# Shaping a minibinder against an ArsR family transcriptional regulator

How do you cover a surface that is oily in one place and charged right beside it? That is the problem at this site on an ArsR family transcriptional regulator from Candidatus Cloacimonadota. Methionines, tyrosines and other hydrophobic side chains lie among acids and bases, and any polar group that a binder covers must give up some of its water.

Here is the target: MKNKAVIDFDEIDRIIHEPARLKIMICLSMMYKIDFNGLLYHTKLSRGNLSVQLQRLEAAGYIEIEKTFEKRVPRTIAIITDAGTKALRIYKDNLRSILDSEKPE

And here is our starting minibinder, 82 residues long: MISSKEIKKIKKMIIKIIENDGDNSKKKRKEKTKLYELLRKLVSKTDDPIVRKLYDIFMKYVFGDITPDEAMKLLEKMAKEQ

Folding the sequences together gives this model.
């Protein structure tokens, strides 16, 4: 008898499945965009670490980075893409499946 | 310096967003973005602890650190402290 209910952890999105990146993606799923300083304040990451996390999300196509100015001060803005919104939904569904799984039939 | 009227208006905006929890449409996400921008600019201009607390409650809610019910509880507590 073949077990079709076995959870495949390799299907968990490893870009999203990291505490800082998951937190960023959750924020952007509720908001359209947020700037670097807003993320820095709430995530409590170092500036360098947050920059790396955003680069990983951008490389995956899950966010876009917009560099602009406010009163002649540089401002970096993270914006969730349609691909990022979809990837987060799939991640949540896969994680929910893992957490709700019972003995395979 | 921010007025009591303005604080009450901002608090009402946050409450409305929380009452609509679960609606993550593009329009609602943009509404949350607009409120974030308002709060961010206010926090940069004033040291008012009430403004800071409104900002912190809103951001904790948006980041999923507190539930809608917890956020509403914190906002109600602020009203009693006035």
């Amino acid at each position: 008898m073949k077990n079709k209910a076995v959870i495949d952890f390799d299907e968990i999105d490893r870009i999203i499945h990291e505490p800082a990146r998951l937190k960023i993606m959750i924020c952007l799923s509720m908001m359209y965009k947020i700037d670097f300083n807003g993320l820095l304040y709430h995530t409590k990451l170092s500036r360098g670490n947050l920059s790396v996390q955003l680069q990983r999300l951008e490389a995956a196509g899950y966010i876009e980075i917009e560099k602009t100015f406010e009163k002649r001060v540089p401002r970096t803005i993270a914006i969730i893409t349609d691909a990022g919104t979809k990837a987060l939904r799939i991640y949540k569904d896969n994680l929910r499946s893992i957490l709700d799984s019972e003995k395979p039939e | 310096m921010i007025s009591s009227k303005e604080i009450k208006k901002i608090k009402k905006m946050i409450i409305k967003i929380i009452e609509n929890d679960g609606d993550n449409s593009k329009k609602k996400r943009k509404e949350k973005t607009k409120l974030y921008e308002l709060l961010r600019k206010l926090v940069s201009k004033t040291d008012d602890p009430i403004v800071r607390k409104l900002y912190d409650i809103f951001m904790k809610y948006v980041f999923g650190d507190i539930t809608p019910d917890e956020a509403m509880k914190l906002l109600e507590k602020m009203a009693k402290e006035q």

The binder meets the target mainly through helices 2 and 3. All the structures and outcomes we will discuss come from computation, not experiment. Each variant is made from, and compared with, the best design so far, which we will call the working design.

## E37→R

We begin with E37→R, which greatly weakens predicted affinity for the target. The binder's E37, on helix 2, forms a salt bridge with target R75, although it also lies near target E70. With arginine there, no reliable complex emerges. The likely reason is that attraction to R75 becomes repulsion. We keep the starting design.

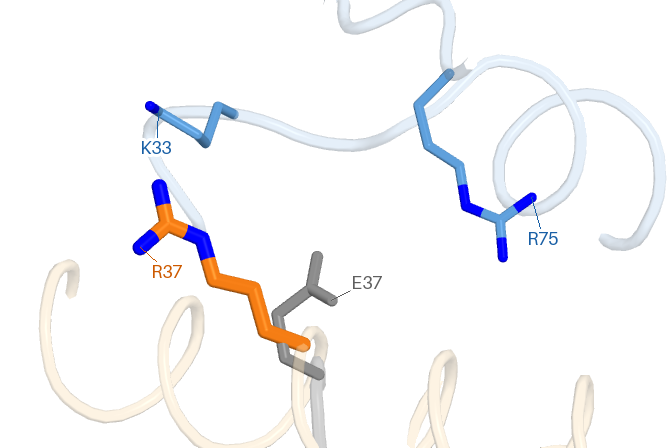
E37→R beside target K33 and R75, with the old side chain gray, the new one orange and target residues blue. In every panel, a dashed line is a polar contact in that particular model; the text goes by what most predictions agree on, which may be fewer bonds.

## R29→K and T33→V

Were the binder to take on R29→K and T33→V, we would expect improved binding. On helix 2, R29 rests against target S29 through Y32; lysine keeps M31 and Y32 and hydrogen-bonds to the S29 backbone. Valine trades threonine's hydrogen bonds to the target backbone for wider packing, across M31, Y32 and K33. A nonpolar side chain may suit that patch, though we cannot divide the credit. Both swaps enter the working design.

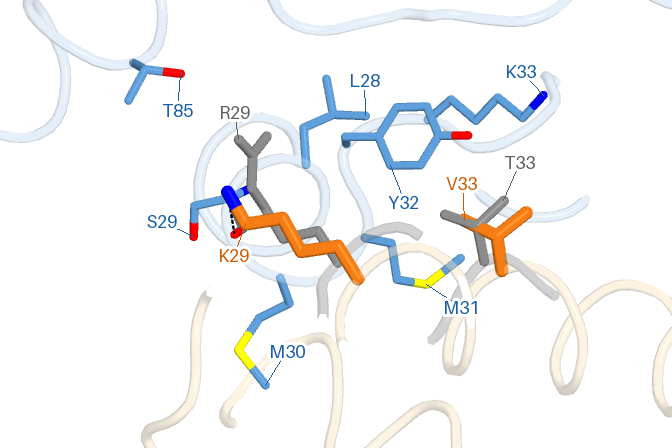
R29→K and T33→V along target S29, M30, M31, Y32 and K33.

## K41→S and D56→I

K41→S with D56→I: a much worse binder, by prediction. The binder's K41, on helix 2, pairs with target E70, while its D56, on helix 3, hydrogen-bonds to target Y41. Serine has no charge and isoleucine no polar group, which may be why this variant finds no convincing placement. We discard it.

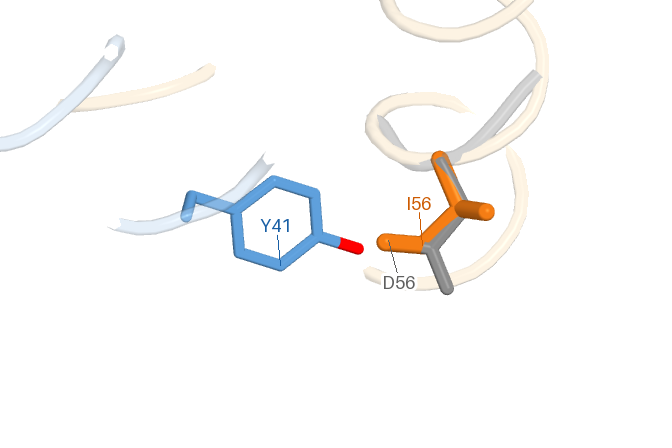
D56→I near target Y41, with the variant laid onto the working design's pose.

## D21→L and Y36→L

The D21→L and Y36→L variant is expected to be far less able to bind. The binder's D21, in a loop, only grazes target M30, but Y36 on helix 2 lies against target M31, I34 and D35 and hydrogen-bonds to D35. Leucine has neither ring nor hydroxyl, making Y36 the likelier loss. The new bound arrangement is uncertain, and we keep neither swap.

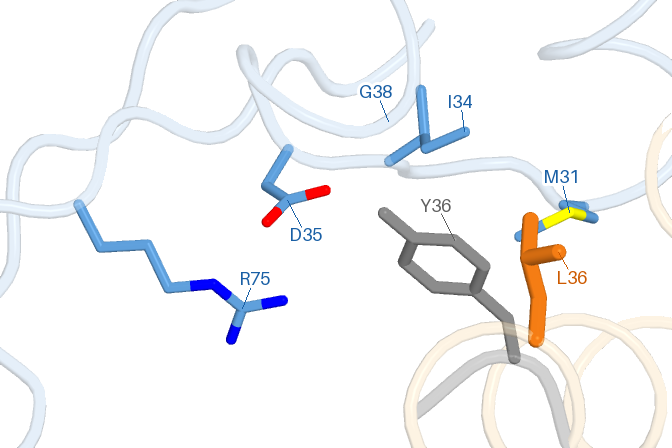
Y36→L among target M31, I34 and D35, overlaid on the working design's pose.

## F63→D and D65→K

With F63→D and D65→K, the modelled binder holds the target far less firmly. F63, on helix 3, nestles among target K23, C27, I34, L39 and H42, while loop residue D65 makes a salt bridge to K23 and a hydrogen bond to H42. No dependable pose survives. Putting a charge in a largely nonpolar pocket could explain that, as could facing lysine with lysine. Both swaps are dropped.

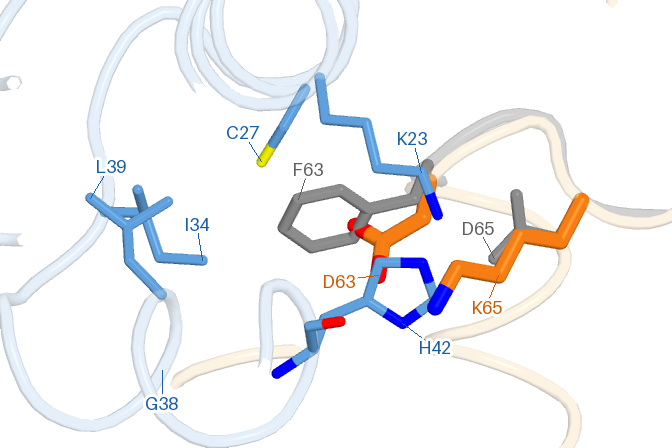
F63→D and D65→K near target K23, C27, L39 and H42, overlaid on the working design's pose.

## K45→E and D65→E

Next come K45→E and D65→E, which weaken predicted affinity. Binder position 45, on helix 2, goes from no steady contact to brushing target K71. At binder position 65, glutamate keeps the charge but loses the bonds to target K23 and H42, suggesting that reach matters too. The binder's F58 and M59 gain packing, while its K29 and V33 lose some. The working design stands.

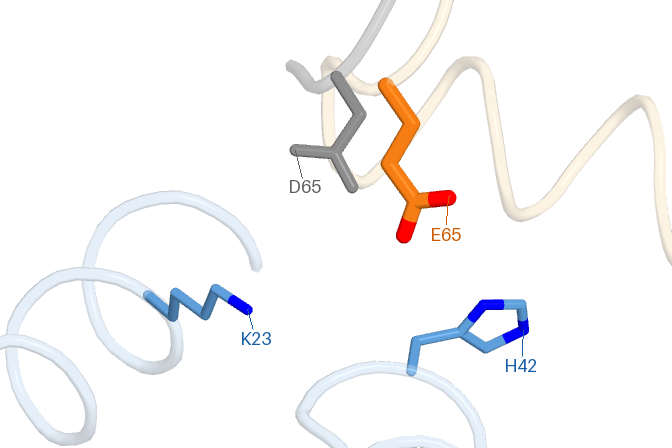
D65→E beside target K23 and H42.

## V33→M

Were the binder to adopt V33→M, the computed result would be weaker binding. Valine touches target M31, Y32 and K33; methionine keeps only K33. Binder D56 also loses its bond to target Y41, and binder F63 its contact with target I34. The longer side chain probably fits less snugly, so valine stays.

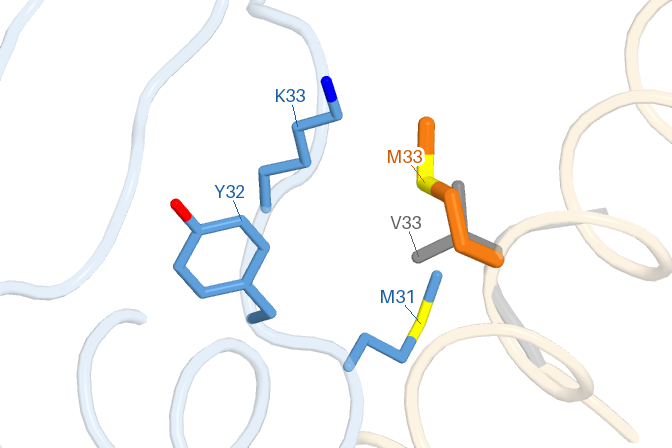
V33→M against target M31, Y32 and K33.

## K30→W and Y61→F

K30→W with Y61→F: a worse predicted binder. On helix 2, K30 leans on target Y32, whereas tryptophan meets target K33. On helix 3, Y61 contacts target M30, whereas phenylalanine finds no lasting partner. Neighbouring binder residues also lose packing on target M30, M31 and Y32. Either the added bulk or the missing hydroxyl could be responsible, and we take neither forward.

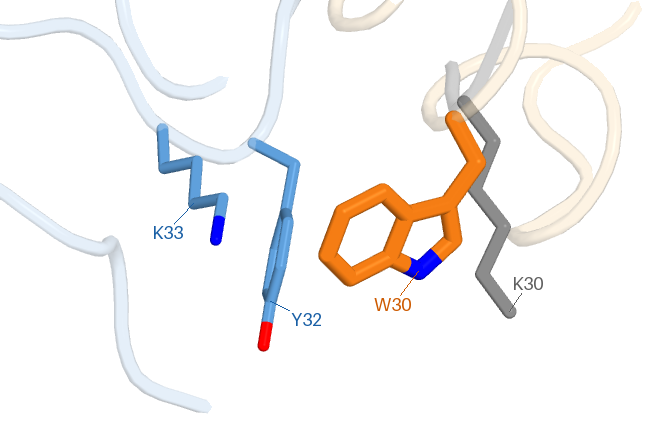
K30→W beside target Y32 and K33.

## V33→P

The V33→P swap is predicted to leave the binder less able to bind. Proline keeps target M31 and K33 but loses Y32, and the binder's K29 and D56 lose hydrogen bonds to the target. Proline lacks the backbone NH that a helix uses, so it may distort helix 2. Again we keep valine.

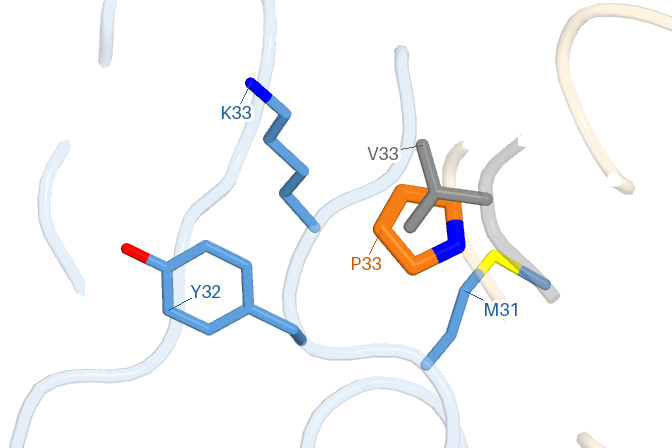
V33→P against target M31, Y32 and K33.

## R52→A and F63→R

With R52→A and F63→R, both on helix 3, the binder is expected to hold on far less firmly. Its R52 only skims target Y41 in the working design, so suspicion falls on F63, where a charged chain replaces the ring beside target C27, I34 and L39. The variant has no trustworthy pose, and we set it aside.

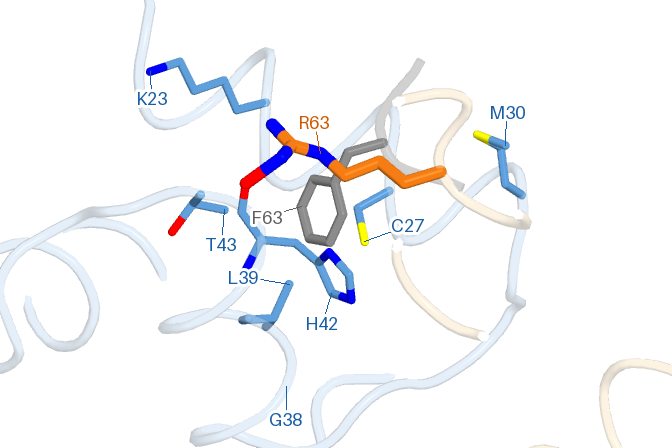
F63→R among target K23, C27, L39 and H42.

## R40→S and Y61→V

Now consider R40→S and Y61→V, which sharply weaken computed affinity. R40, on helix 2, forms salt bridges with target D35 and E70 and lies against target R75 despite their like charges. Serine cannot replace those bridges, and valine may fall short of target M30, which Y61 reaches. We get no well-defined complex and keep neither swap.

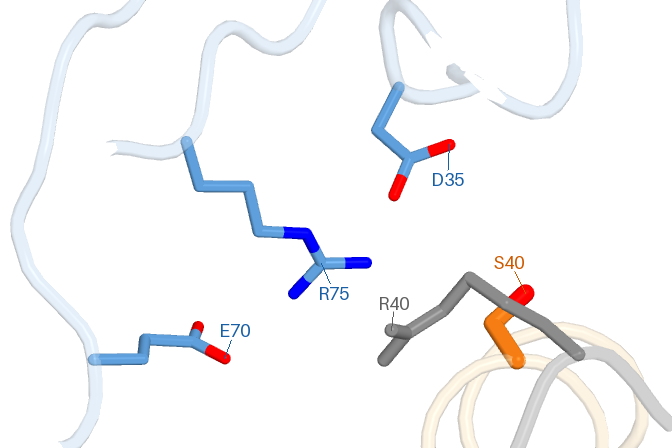
R40→S near target D35, E70 and R75.

## M59→V

Were the binder to take on M59→V, we would predict a large loss of binding. M59, on helix 3, makes only glancing contact with target I34, G38 and H42, yet the variant cannot be placed reliably. Those contacts do not explain so large an effect. Perhaps short, branched valine suits this helix poorly. Methionine stays.

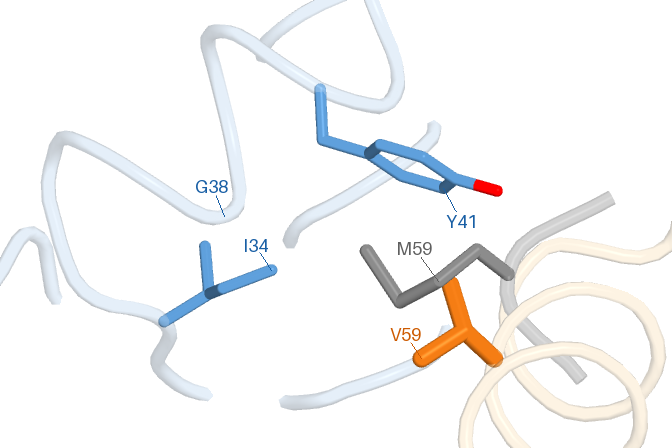
M59→V near target I34, G38 and Y41.

## K32→Q and F63→W

K32→Q with F63→W: a much worse binder, as modelled. K32, on helix 2, rests on target M30, and F63 occupies the pocket between target C27 and H42. Tryptophan is still aromatic but may be too large. With no credible pose and two swaps at once, that remains an inference. We drop both.

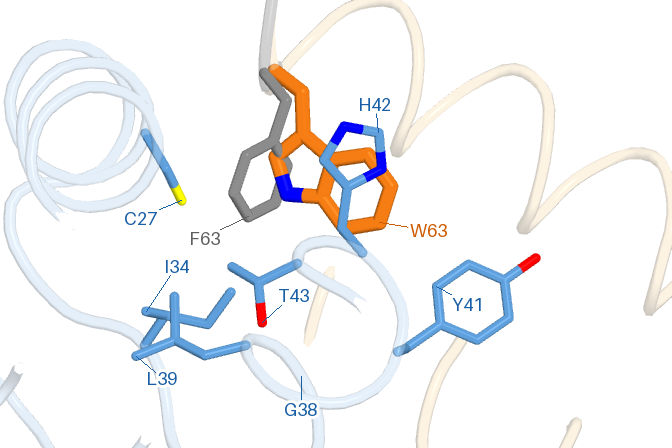
F63→W among target C27, I34, L39 and H42, overlaid on the working design's pose.

## K32→Y and K41→R

The K32→Y and K41→R variant is predicted to be far less able to bind. Arginine preserves the salt bridge to target E70. Tyrosine, however, contacts target M31 in place of M30, while the binder's K29 and V33 both lose M31, and V33 loses target Y32. The ring may be crowding out its neighbours. The working design is unchanged.

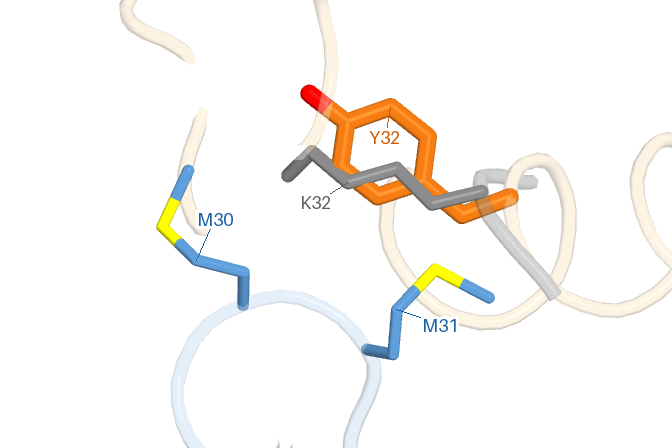
K32→Y beside target M30 and M31.

## I14→L

With I14→L, the modelled binder holds the target more firmly. This position is on helix 1, and neither side chain makes steady contact with the target. The gains appear on helix 3, where F58 now meets target M31 and M59 settles against target G38 and H42. Leucine may adjust how the binder's helices pack together. It joins the working design.

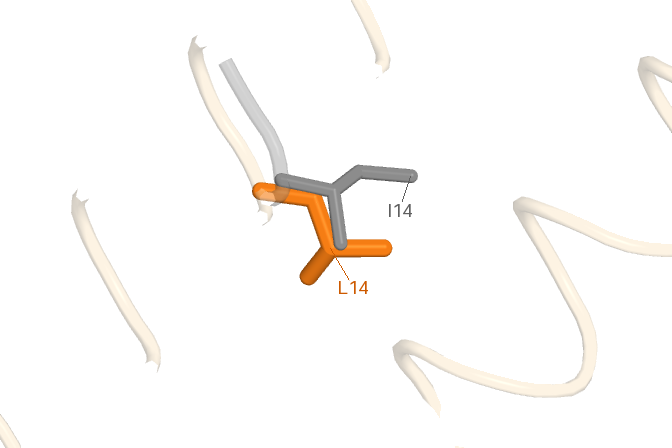
I14→L in the binder, with no target residue close enough to be drawn.

## K30→I and K32→R

We turn to K30→I and K32→R, which improve predicted affinity. The binder's K30 has no stable contact at this stage, and isoleucine just brushes target Y32. Arginine does what K32 does, hydrogen-bonding to the target's M30 backbone and lying against M30 and M31. Binder V62 also gains contact with M30. The fit around the methionines may be closer, though neither swap is isolated. We carry both forward.

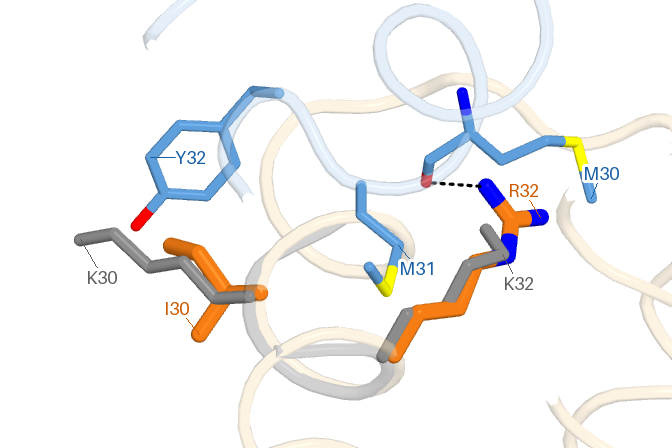
K32→R and K30→I beside target M30, M31 and Y32.

## Y55→I and D56→I

Were the binder to adopt Y55→I and D56→I, we would expect weaker binding. These helix 3 residues both hold target Y41, one by packing and the other by a hydrogen bond. Afterwards I55 has no steady contact, I56 hardly reaches Y41, and binder R52 loses its own bond to it. Aliphatic side chains seem poor partners here, so we keep the originals.

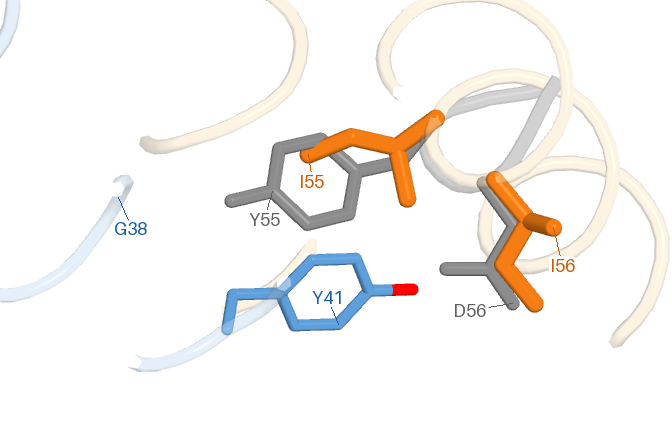
Y55→I and D56→I near target G38 and Y41.

## Y36→V and F63→M

Y36→V with F63→M: a far worse predicted binder. We lose the ring that spans target M31, I34 and D35, along with the ring beside target C27 and L39, and no reliable pose remains. Both replacements are hydrophobic, which suggests that at one position at least, oiliness is not enough. Neither is kept.

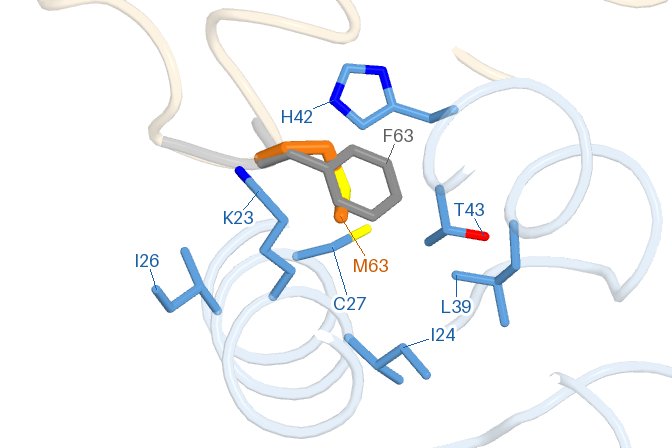
F63→M among target K23, C27, L39 and H42, overlaid on the working design's pose.

## Y55→L

The Y55→L swap is expected to leave the binder less able to bind. Leucine loses tyrosine's contact with target Y41, and the binder's R52 and D56, though unchanged, both lose their hydrogen bonds to it. Perhaps the Y55 ring holds Y41 where those partners can reach it. Tyrosine stays.

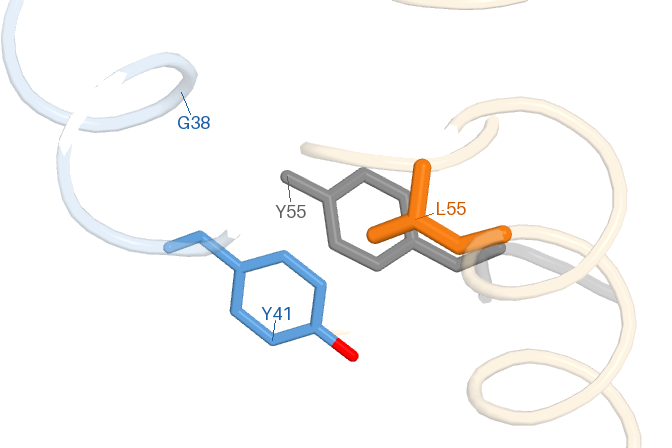
Y55→L near target G38 and Y41.

## I14→L, R29→K, K30→I, K32→R and T33→V together

Our best design overall carries these five swaps. It is predicted to bind far better than the start, and its interface is modelled with confidence.

Here is its sequence: MISSKEIKKIKKMLIKIIENDGDNSKKKKIERVKLYELLRKLVSKTDDPIVRKLYDIFMKYVFGDITPDEAMKLLEKMAKEQ

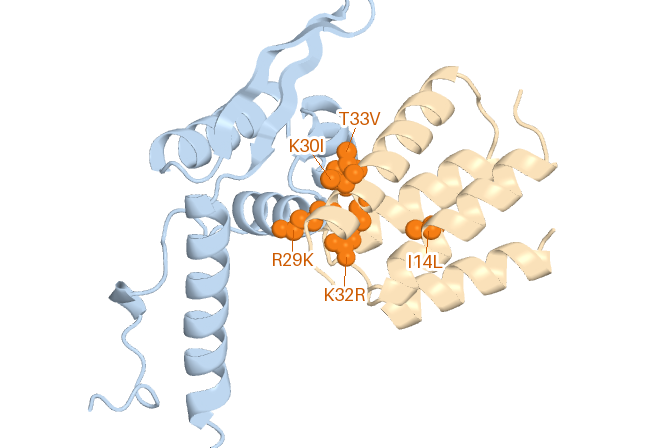
The whole final complex, with the target pale blue, the binder pale orange and side chains that differ from the start as orange spheres.

So what does this target want? Along its M30 to K33 stretch, the predictions favor a compact valine at binder position 33 over methionine or proline, accompanied by K29, I30 and R32. They favor keeping the binder's aromatics: Y36 against target M31, I34 and D35, F63 in the pocket by target C27 and L39, and Y55, with R52 and D56, around target Y41. The case for Y36 and F63 rests on paired swaps, whereas single swaps support Y55, M59 and, away from the interface, L14.

Among the charges, the predictions favor binder E37 facing target R75, basic side chains at 40 and 41 facing target E70, and a short aspartate at 65 facing target K23. They argue against reversing the charge of either acid, putting bulky rings at binder positions 30 and 32, or treating hydrophobic side chains of different shapes as interchangeable.